Side-chain substitutions in a minibinder against S-adenosylhomocysteine hydrolase

The target is S-adenosylhomocysteine hydrolase from Enterobacteriaceae, possibly just one domain of it. The site combines a largely nonpolar helical stretch, the loop that follows it, and a neighbouring cluster of charged side chains. The binder is a 65-residue miniprotein that meets it with two helices. Every structure and binding outcome here is computed, and nothing has been measured.

Target sequence: MSVIALVRQRINRMRRGIPFSISGFYPLGSRASVQQAMSRLAKEGMIVRVDRGFYARPKPLKNIPSIKIVTSAEKVVAAWAKERGYKITIQGLEAAYRLGMQTQAPVKRIYWSNGPTREFKVGNETVIVQAQVRK

Starting binder: DDEMFRMVMLQLLFMYLSIMRRIAELRAKRRRSRREERDIRQLERNARQVMEQMINHILYKLADD

This is the structural model for those sequences.
């Protein structure tokens, strides 16, 4: 069975809307062949790339199947953090209230992490994972 | 899982309330500067973005069921 057929078969068994890493597919073939399979399947629309090396299957809304939900920024951040062993802390409600008073664009939500600072753009959402400053 | 959804929704709700309060404060002023008019337009765009995020999270939760 070809590498793309093996990748497709595995993805067909996965839950929609839950992001997953390409790293779990490397046992199925060479890195190049797995990367090509993921790119091809993304072009077909079977999966959507939601971050570097992360993908998710679109999930149609039951009552309006033309509306498809991919995943949330929080799920992508969680998958990224889990793969790298980082811990994530969601910002408190008072801090969220203060952020809403700011006029900067786009609206960004902030998480704290023991990993590096980075930005995630997932659909219309922007989330900042901020490295904690420790002394 | 349900805790993460609840926390994200509460964060978005508080951001939305904050944005809407700020817009109301600016619009209640008798006179506004050119910057304040620009701020209102940006806050309105921000409120729409937050509402879209809340709607997407709700739709995602419903699709999980």
């Amino acid at each position: 069975m070809s590498v793309i057929a093996l990748v497709r078969q595995r993805i067909n068994r996965m839950r929609r809307g839950i992001p997953f890493s390409i790293s779990g597919f490397y046992p199925l073939g060479s890195r190049a062949s797995v990367q090509q399979a993921m790119s091809r399947l993304a072009k077909e629309g079977m999966i959507v790339r939601v971050d570097r090396g992360f993908y998710a299957r679109p999930k149609p809304l039951k009552n309006i199947p033309s509306i498809k939900i991919v995943t949330s920024a929080e799920k992508v951040v969680a998958a990224w953090a889990k793969e790298r062993g980082y811990k994530i802390t969601i910002q408190g409600l008072e801090a969220a209230y203060r952020l809403g008073m700011q006029t900067q664009a786009p609206v960004k939500r902030i998480y704290w992490s023991n990993g590096p600072t980075r930005e995630f753009k997932v659909g219309n959402e922007t989330v900042i994972v901020q490295a904690q400053v420790r002394k | 899982d349900d805790e993460m959804f609840r926390m994200v929704m509460l964060q978005l709700l508080f951001m939305y309330l904050s944005i809407m309060r700020r817009i109301a404060e600016l619009r209640a002023k008798r006179r506004r500067s050119r910057r304040e008019e620009r701020d209102i337009r940006q806050l309105e765009r921000n409120a729409r973005q937050v509402m879209e995020q809340m709607i997407n999270h709700i739709l995602y939760k419903l699709a999980d069921d």

The first variant combines V8Y and Q11N in the binder's first helix. Val8 rests against target Glu74, while Gln11 touches target Ile90 and Ala96 and hydrogen-bonds to the Gln91 backbone. The predicted consequence for complex formation is a loss. No reliable pose emerges, but tyrosine may be too bulky here, or asparagine too short to reach the backbone.

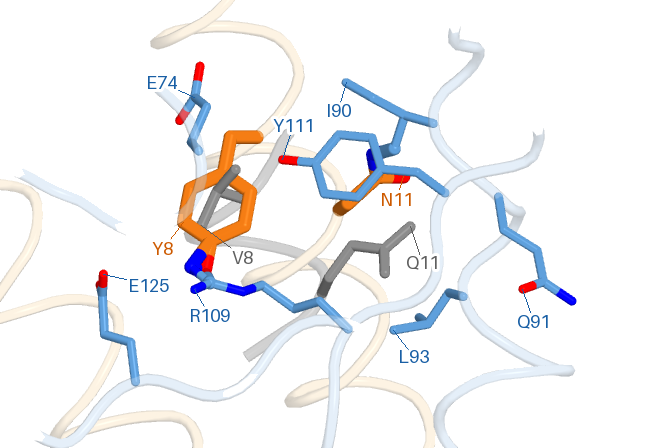
V8Y and Q11N near target Glu74, Ile90 and Gln91, with old side chains gray, new ones orange and target residues blue. Throughout, dashed lines are the polar contacts of just the one model drawn; a bond that most other predictions lack is treated as absent in the text.

Next come L12V and Q53N. Binder Leu12 packs against target Arg109, and Gln53, on the second helix, hydrogen-bonds to that arginine and touches Glu125. Predicted affinity goes down. The binder's placement becomes uncertain. Both substitutions keep the chemistry but shorten the side chain, so lost reach is a plausible cause.

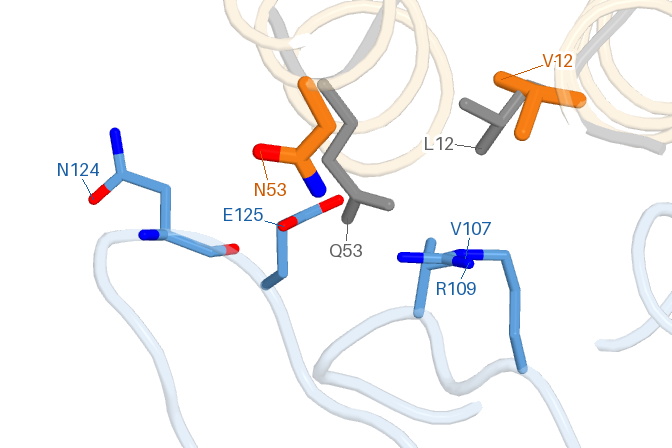
L12V and Q53N, overlaid on the earlier pose, near target Arg109 and Glu125.

N46S and L59F both alter the second helix. Asn46 hydrogen-bonds to the backbone of target Gln104 and touches Val107, while Leu59 lies against target Ile69. Judged against the best design so far, still the starting one, the modelled hold is much looser. There is no trustworthy pose to inspect. Serine may fall short of the loop backbone, though the phenylalanine could also contribute.

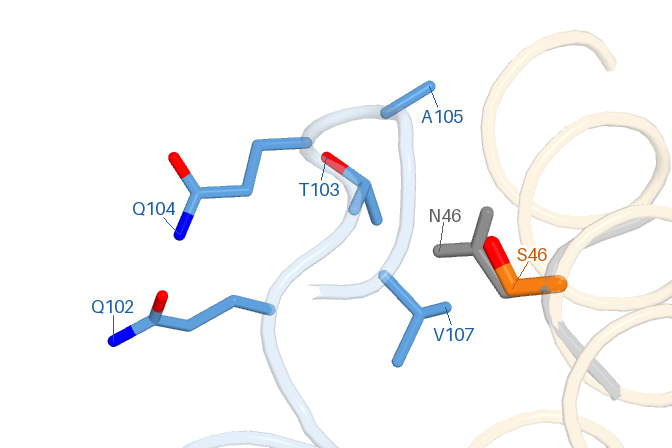
N46S, overlaid on the earlier pose, beside target Gln104 and Val107.

V8M and M15F enlarge two first-helix residues: Val8, beside target Glu74, and Met15, which sits against target Ala96 and Val107. The interface is expected to become much weaker. The complex cannot be modelled with confidence. One possibility is that a rigid ring fits poorly where flexible methionine can adapt.

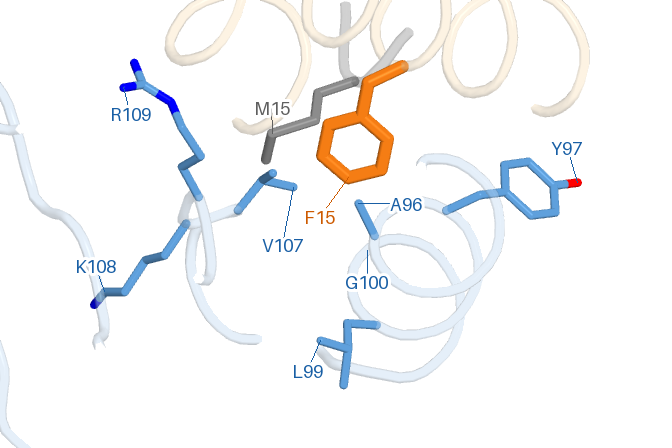
M15F among target Ala96, Val107 and Arg109.

D1E and L10W change peripheral positions. Binder Asp1 has no steady partner, and Leu10 only grazes target Leu93. The prediction for complex formation is essentially no difference. Trp10 now packs against Leu93, Glu1 brushes target Lys75, and binder Glu52 gains a hydrogen bond to Asn124. These additions may be too exposed to matter, and neither substitution is kept.

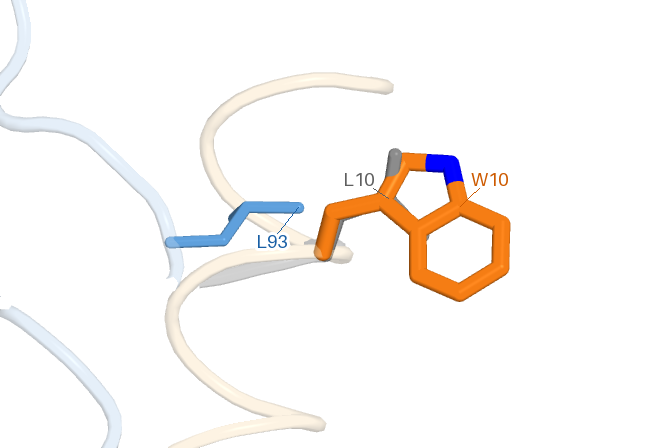
L10W beside target Leu93.

M15E and S18T sit about a helical turn apart. Met15 touches target Ala96 and Val107, while Ser18 lies against Tyr97 and Gly100 and hydrogen-bonds to the backbones of Tyr97 and Met101. Predicted affinity drops sharply. No dependable pose is found. Burying a carboxylate against nonpolar residues is usually costly, which makes Glu15 a suspect, although threonine's effect cannot be separated out.

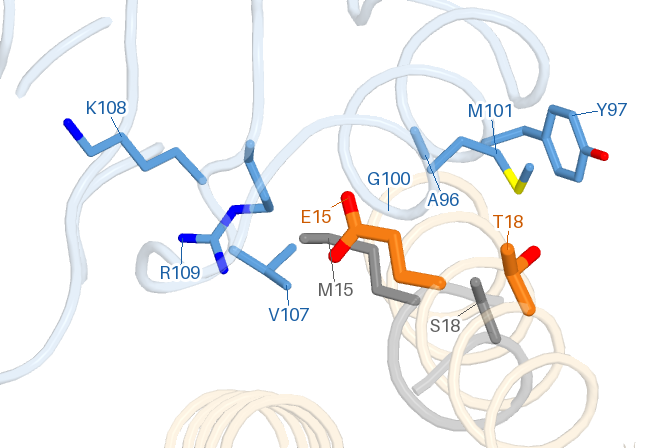
M15E and S18T near target Ala96, Tyr97, Gly100 and Val107.

L12V returns, paired with V50S. Leu12 contacts target Arg109, and Val50 contacts target Val107. Compared with the best design so far, the modelled hold is looser. The pose is again unresolved. Both substitutions remove nonpolar surface, probably leaving those target residues less well covered.

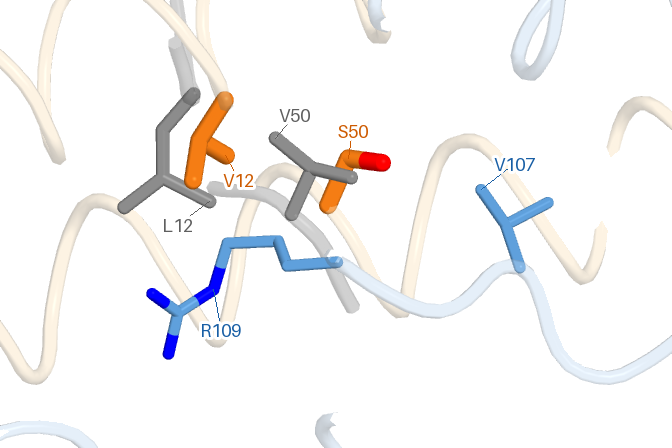
L12V and V50S near target Val107 and Arg109.

Q11S and S18F replace two binder residues that hydrogen-bond to target backbone, Gln11 at Gln91 and Ser18 at Tyr97 and Met101. The interface is predicted to weaken. With no convincing pose, the cause is a guess: serine probably cannot span the glutamine's distance, and phenylalanine has no hydroxyl to offer.

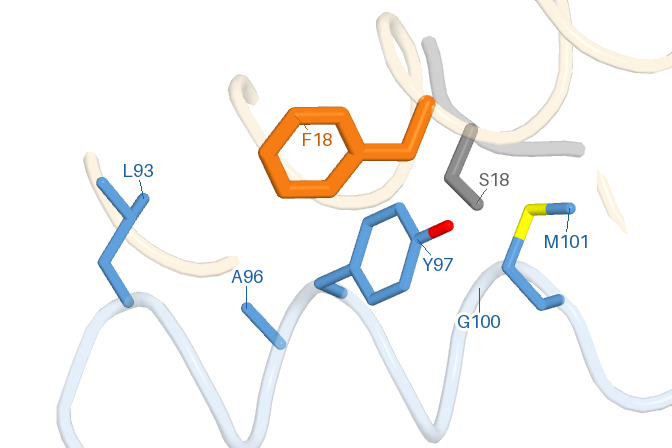
S18F near target Tyr97, Gly100 and Met101.

M15Y and Q49M act on either side of target Val107. Met15 touches it and Ala96, while Gln49 touches it and Pro106 and hydrogen-bonds to the Val107 backbone. For complex formation, the computed result is a loss. The binder finds no well-defined position. Methionine cannot reproduce the amide's hydrogen bond, and a ring at position 15 may again be awkward.

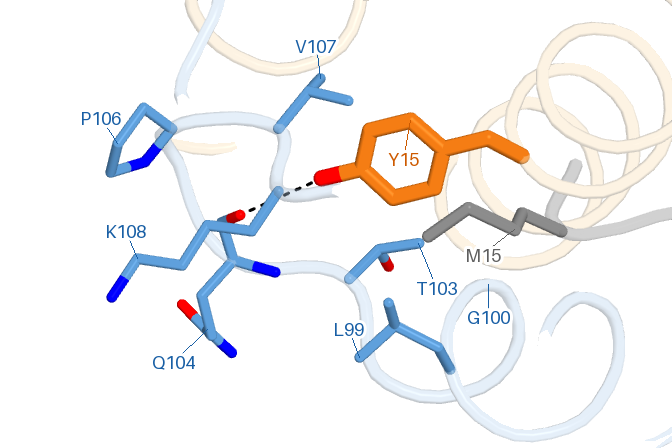
M15Y near target Gly100, Pro106 and Val107.

S18F is then paired with L43N. Ser18 nestles against target Tyr97 and Gly100, and Leu43 against target Thr103. Predicted affinity falls. No credible pose results. Losing the serine's hydrogen bonds could matter, but so could making position 43 polar.

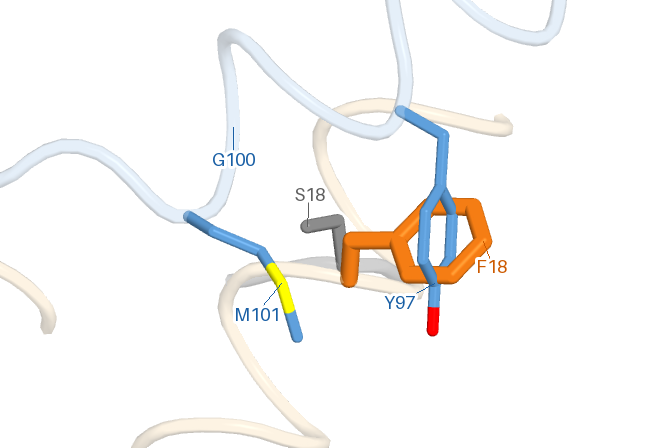
S18F, overlaid on the earlier pose, beside target Tyr97, Gly100 and Met101.

S18Y and L59Y put tyrosines in place of Ser18, with its backbone hydrogen bonds, and Leu59, which touches target Ile69. Against the best design so far, the modelled hold is neither firmer nor looser. Tyr18 packs on target Ala96 and Tyr97, Tyr59 reaches Leu61, and binder Met15 and His57 gain packing on Leu99 and Glu74. However, Gln11 leaves Ile90 and Ala96, and Arg21 loses its hydrogen bond to Tyr97. Gains and losses seem to cancel, so neither substitution is kept. Evidently position 18 can accommodate a ring in some settings.

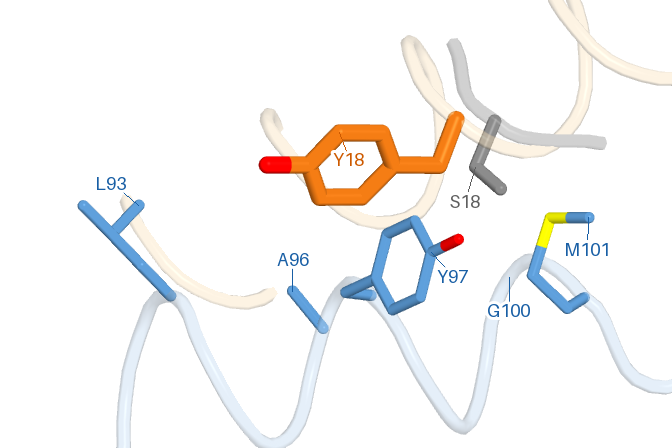
S18Y near target Ala96 and Tyr97.

Q11E and N56W come next. Gln11 contacts target Ile90, Gln91 and Ala96, whereas Asn56 has no consistent partner. The interface is expected to become much stronger, and this variant is now the best design so far. Glu11 forms a salt bridge with target Arg109, and Trp56 packs against Ile67 and Ile69. Binder Glu52 and Gln53 gain hydrogen bonds to Asn124, and His57 reaches Ser72. Meanwhile, Leu12 and Gln53 let go of Arg109, and Gln49 of Pro106. Glutamate keeps glutamine's length while adding a complementary charge, a likely benefit, though the tryptophan may share the credit.

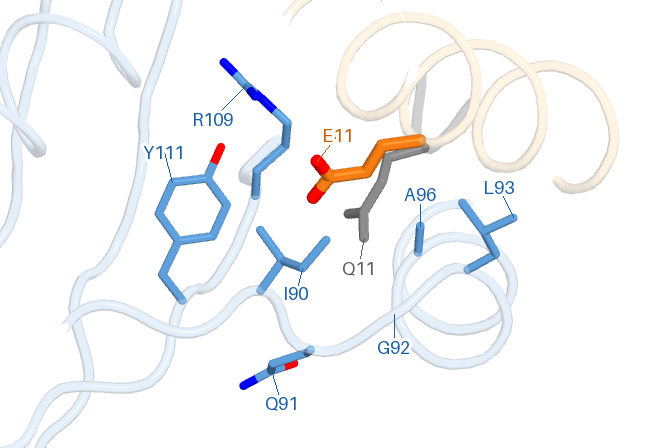
Q11E near target Gln91, Arg109 and Tyr111.

On this new background, Q42R and A63L replace Gln42, which touches target Thr103, and Ala63, which touches target Lys59. The predicted consequence for complex formation is a large loss. No pose can be assigned reliably. Both replacements are larger and might crowd the target, but the contacts do not settle this.

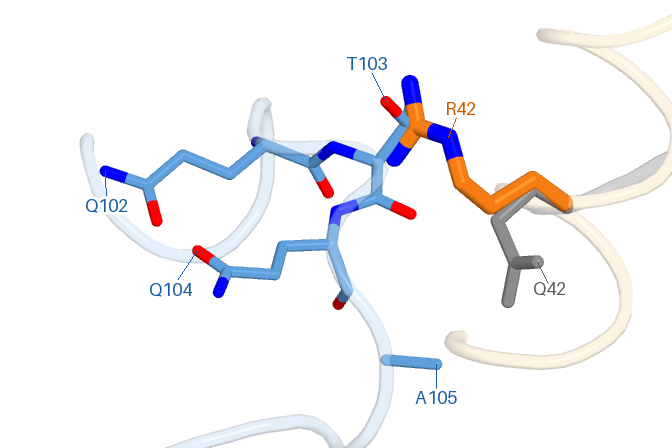
Q42R, overlaid on the earlier pose, near target Thr103 and Gln104.

F14M and W56S remove two aromatic rings: Phe14 from against target Leu93, and Trp56 from against Ile67 and Ile69. Predicted affinity goes up, and both substitutions are carried forward. Met14 still packs on Leu93, Ser56 only skims Ile69, and the backbone of binder Asp64 gains a hydrogen bond to that of target Pro60. The contacts do not clearly explain the improvement. The tryptophan is dispensable here, though, which hints that Glu11 drove the earlier gain.

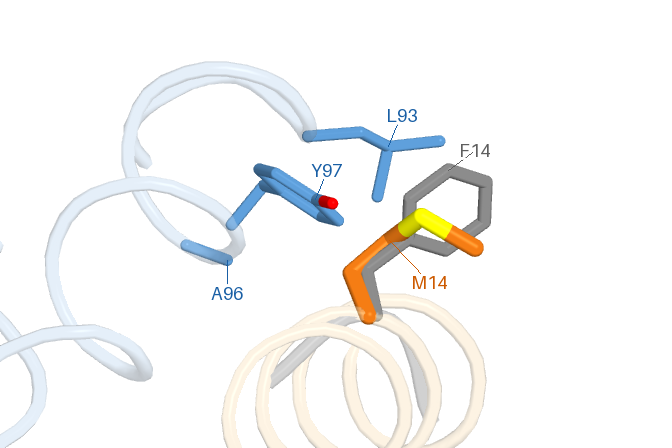
F14M near target Leu93 and Tyr97.

L17I and Q53P alter Leu17, which lies on target Tyr97, and Gln53, which touches Glu125 and hydrogen-bonds to the Asn124 backbone. Relative to the best design so far, the modelled hold is far looser. The pose becomes indeterminate. Proline is the natural suspect, since it removes the side-chain amide and tends to disrupt a helix.

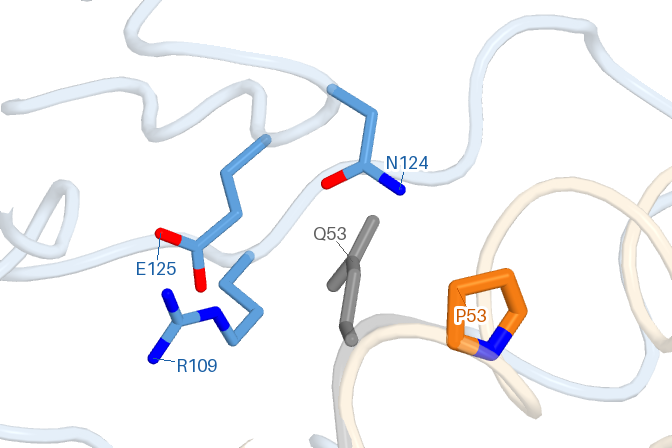
Q53P, overlaid on the earlier pose, near target Asn124 and Glu125.

E11D and D64R change two acidic binder residues. Glu11 pairs with target Arg109, and Asp64 makes its backbone hydrogen bond to Pro60. The interface is predicted to become much weaker. No secure pose remains. Aspartate keeps the charge but may lack the reach, as suspected for asparagine and serine here. Arg64 could also be unwelcome near target Lys59.

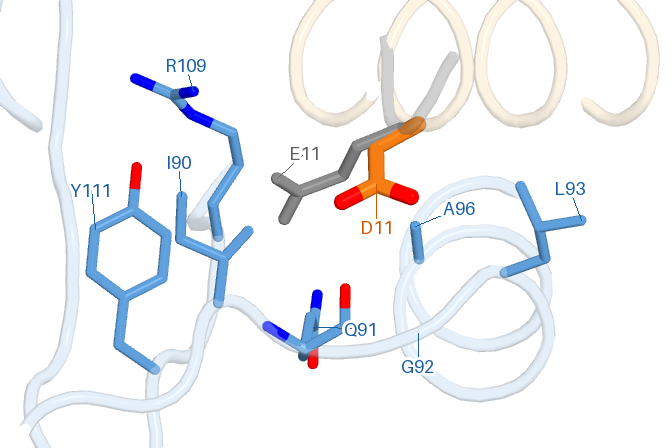
E11D near target Gln91, Arg109 and Tyr111.

S18G and H57R affect opposite ends of the site. Ser18 hydrogen-bonds to the target backbone at Tyr97 and Met101, while His57 touches Ser72 and Glu74 and hydrogen-bonds to the latter. The computed effect on complex formation is a large gain, making this the best design so far. Arg57 forms salt bridges with target Glu74 and Glu125, despite lying near the like-charged Arg109. Gly18 makes only glancing contact. Binder Glu11 gains packing and a hydrogen bond with Tyr111, and Met15 reaches Leu99, while the Arg21–Tyr97 and Gln53–Asn124 hydrogen bonds and Leu43's contact with Thr103 disappear. The salt bridges are a plausible driver, though glycine may also let the helix settle differently. Ser18's hydrogen bonds prove dispensable in this setting, so their loss alone is a doubtful explanation for the S18F results.

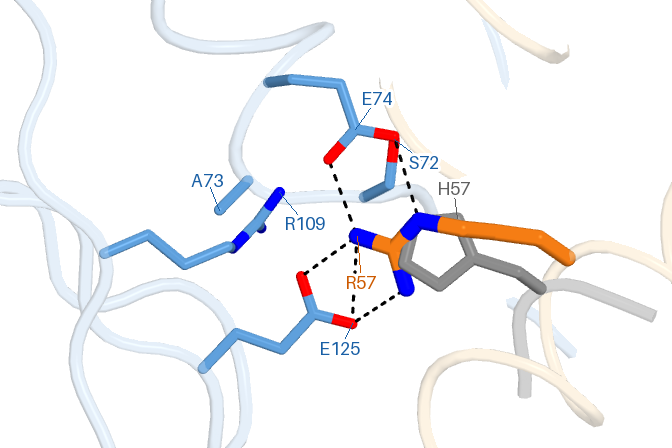
H57R among target Glu74, Arg109 and Glu125.

Q49Y and D64A replace Gln49, which packs on target Val107 and hydrogen-bonds to its backbone, and Asp64, now only grazing target Lys59. Predicted affinity goes down steeply. Neither new residue makes steady contact, binder Glu11 loses Tyr111, and Met15 loses Arg109. Since Asp64 contributes little visible contact, losing the glutamine's grip on the loop seems the likelier cause. Both substitutions are discarded.

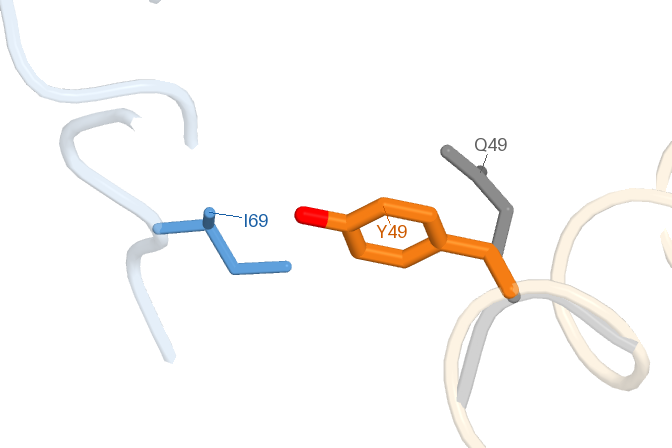
Q49Y, with the old binder overlaid on the new pose and target Ile69 drawn.

The best design overall is the S18G and H57R variant, which differs from the start by Q11E, F14M, S18G, N56S and H57R. Its interface is confidently modelled, and it is predicted to bind far better than the starting design.

Final binder: DDEMFRMVMLELLMMYLGIMRRIAELRAKRRRSRREERDIRQLERNARQVMEQMISRILYKLADD

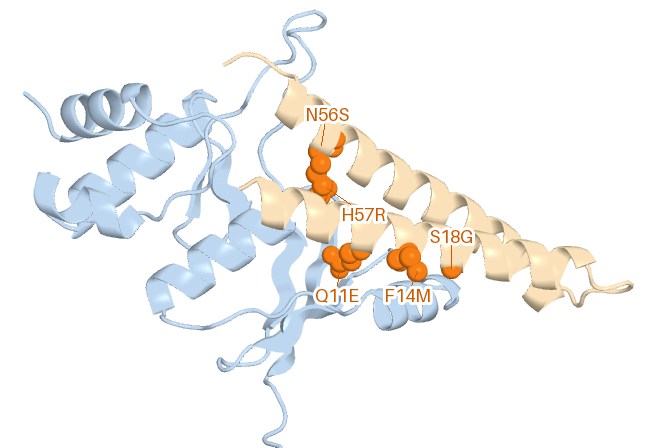
The final complex, with the target pale blue, the binder pale orange and the side chains that differ from the start as orange spheres.

The predictions favor long, complementary side chains at the target's charged cluster: glutamate at binder position 11 for Arg109 and Tyr111, and arginine at 57 for Glu74 and Glu125. Around these, they favor nonpolar packing, with binder Val8 on Glu74, Leu12 on Arg109, Met14 on Leu93 and Tyr97, Met15 on Leu99 and Arg109, and Val50 on Val107. The amides of binder Asn46 and Gln49 suit the target loop's backbone at Gln104 and Val107, and Gln53 stays beside Glu125. Positions 18 and 56 can be small.

The predictions argue against shortening positions 11, 12, 46 or 53, putting a ring or an acid at 15, replacing the amide at 49, or placing proline in the second helix. Added bulk at position 10 brings no evident benefit. Because every variant carries two substitutions, each single-position preference remains an inference.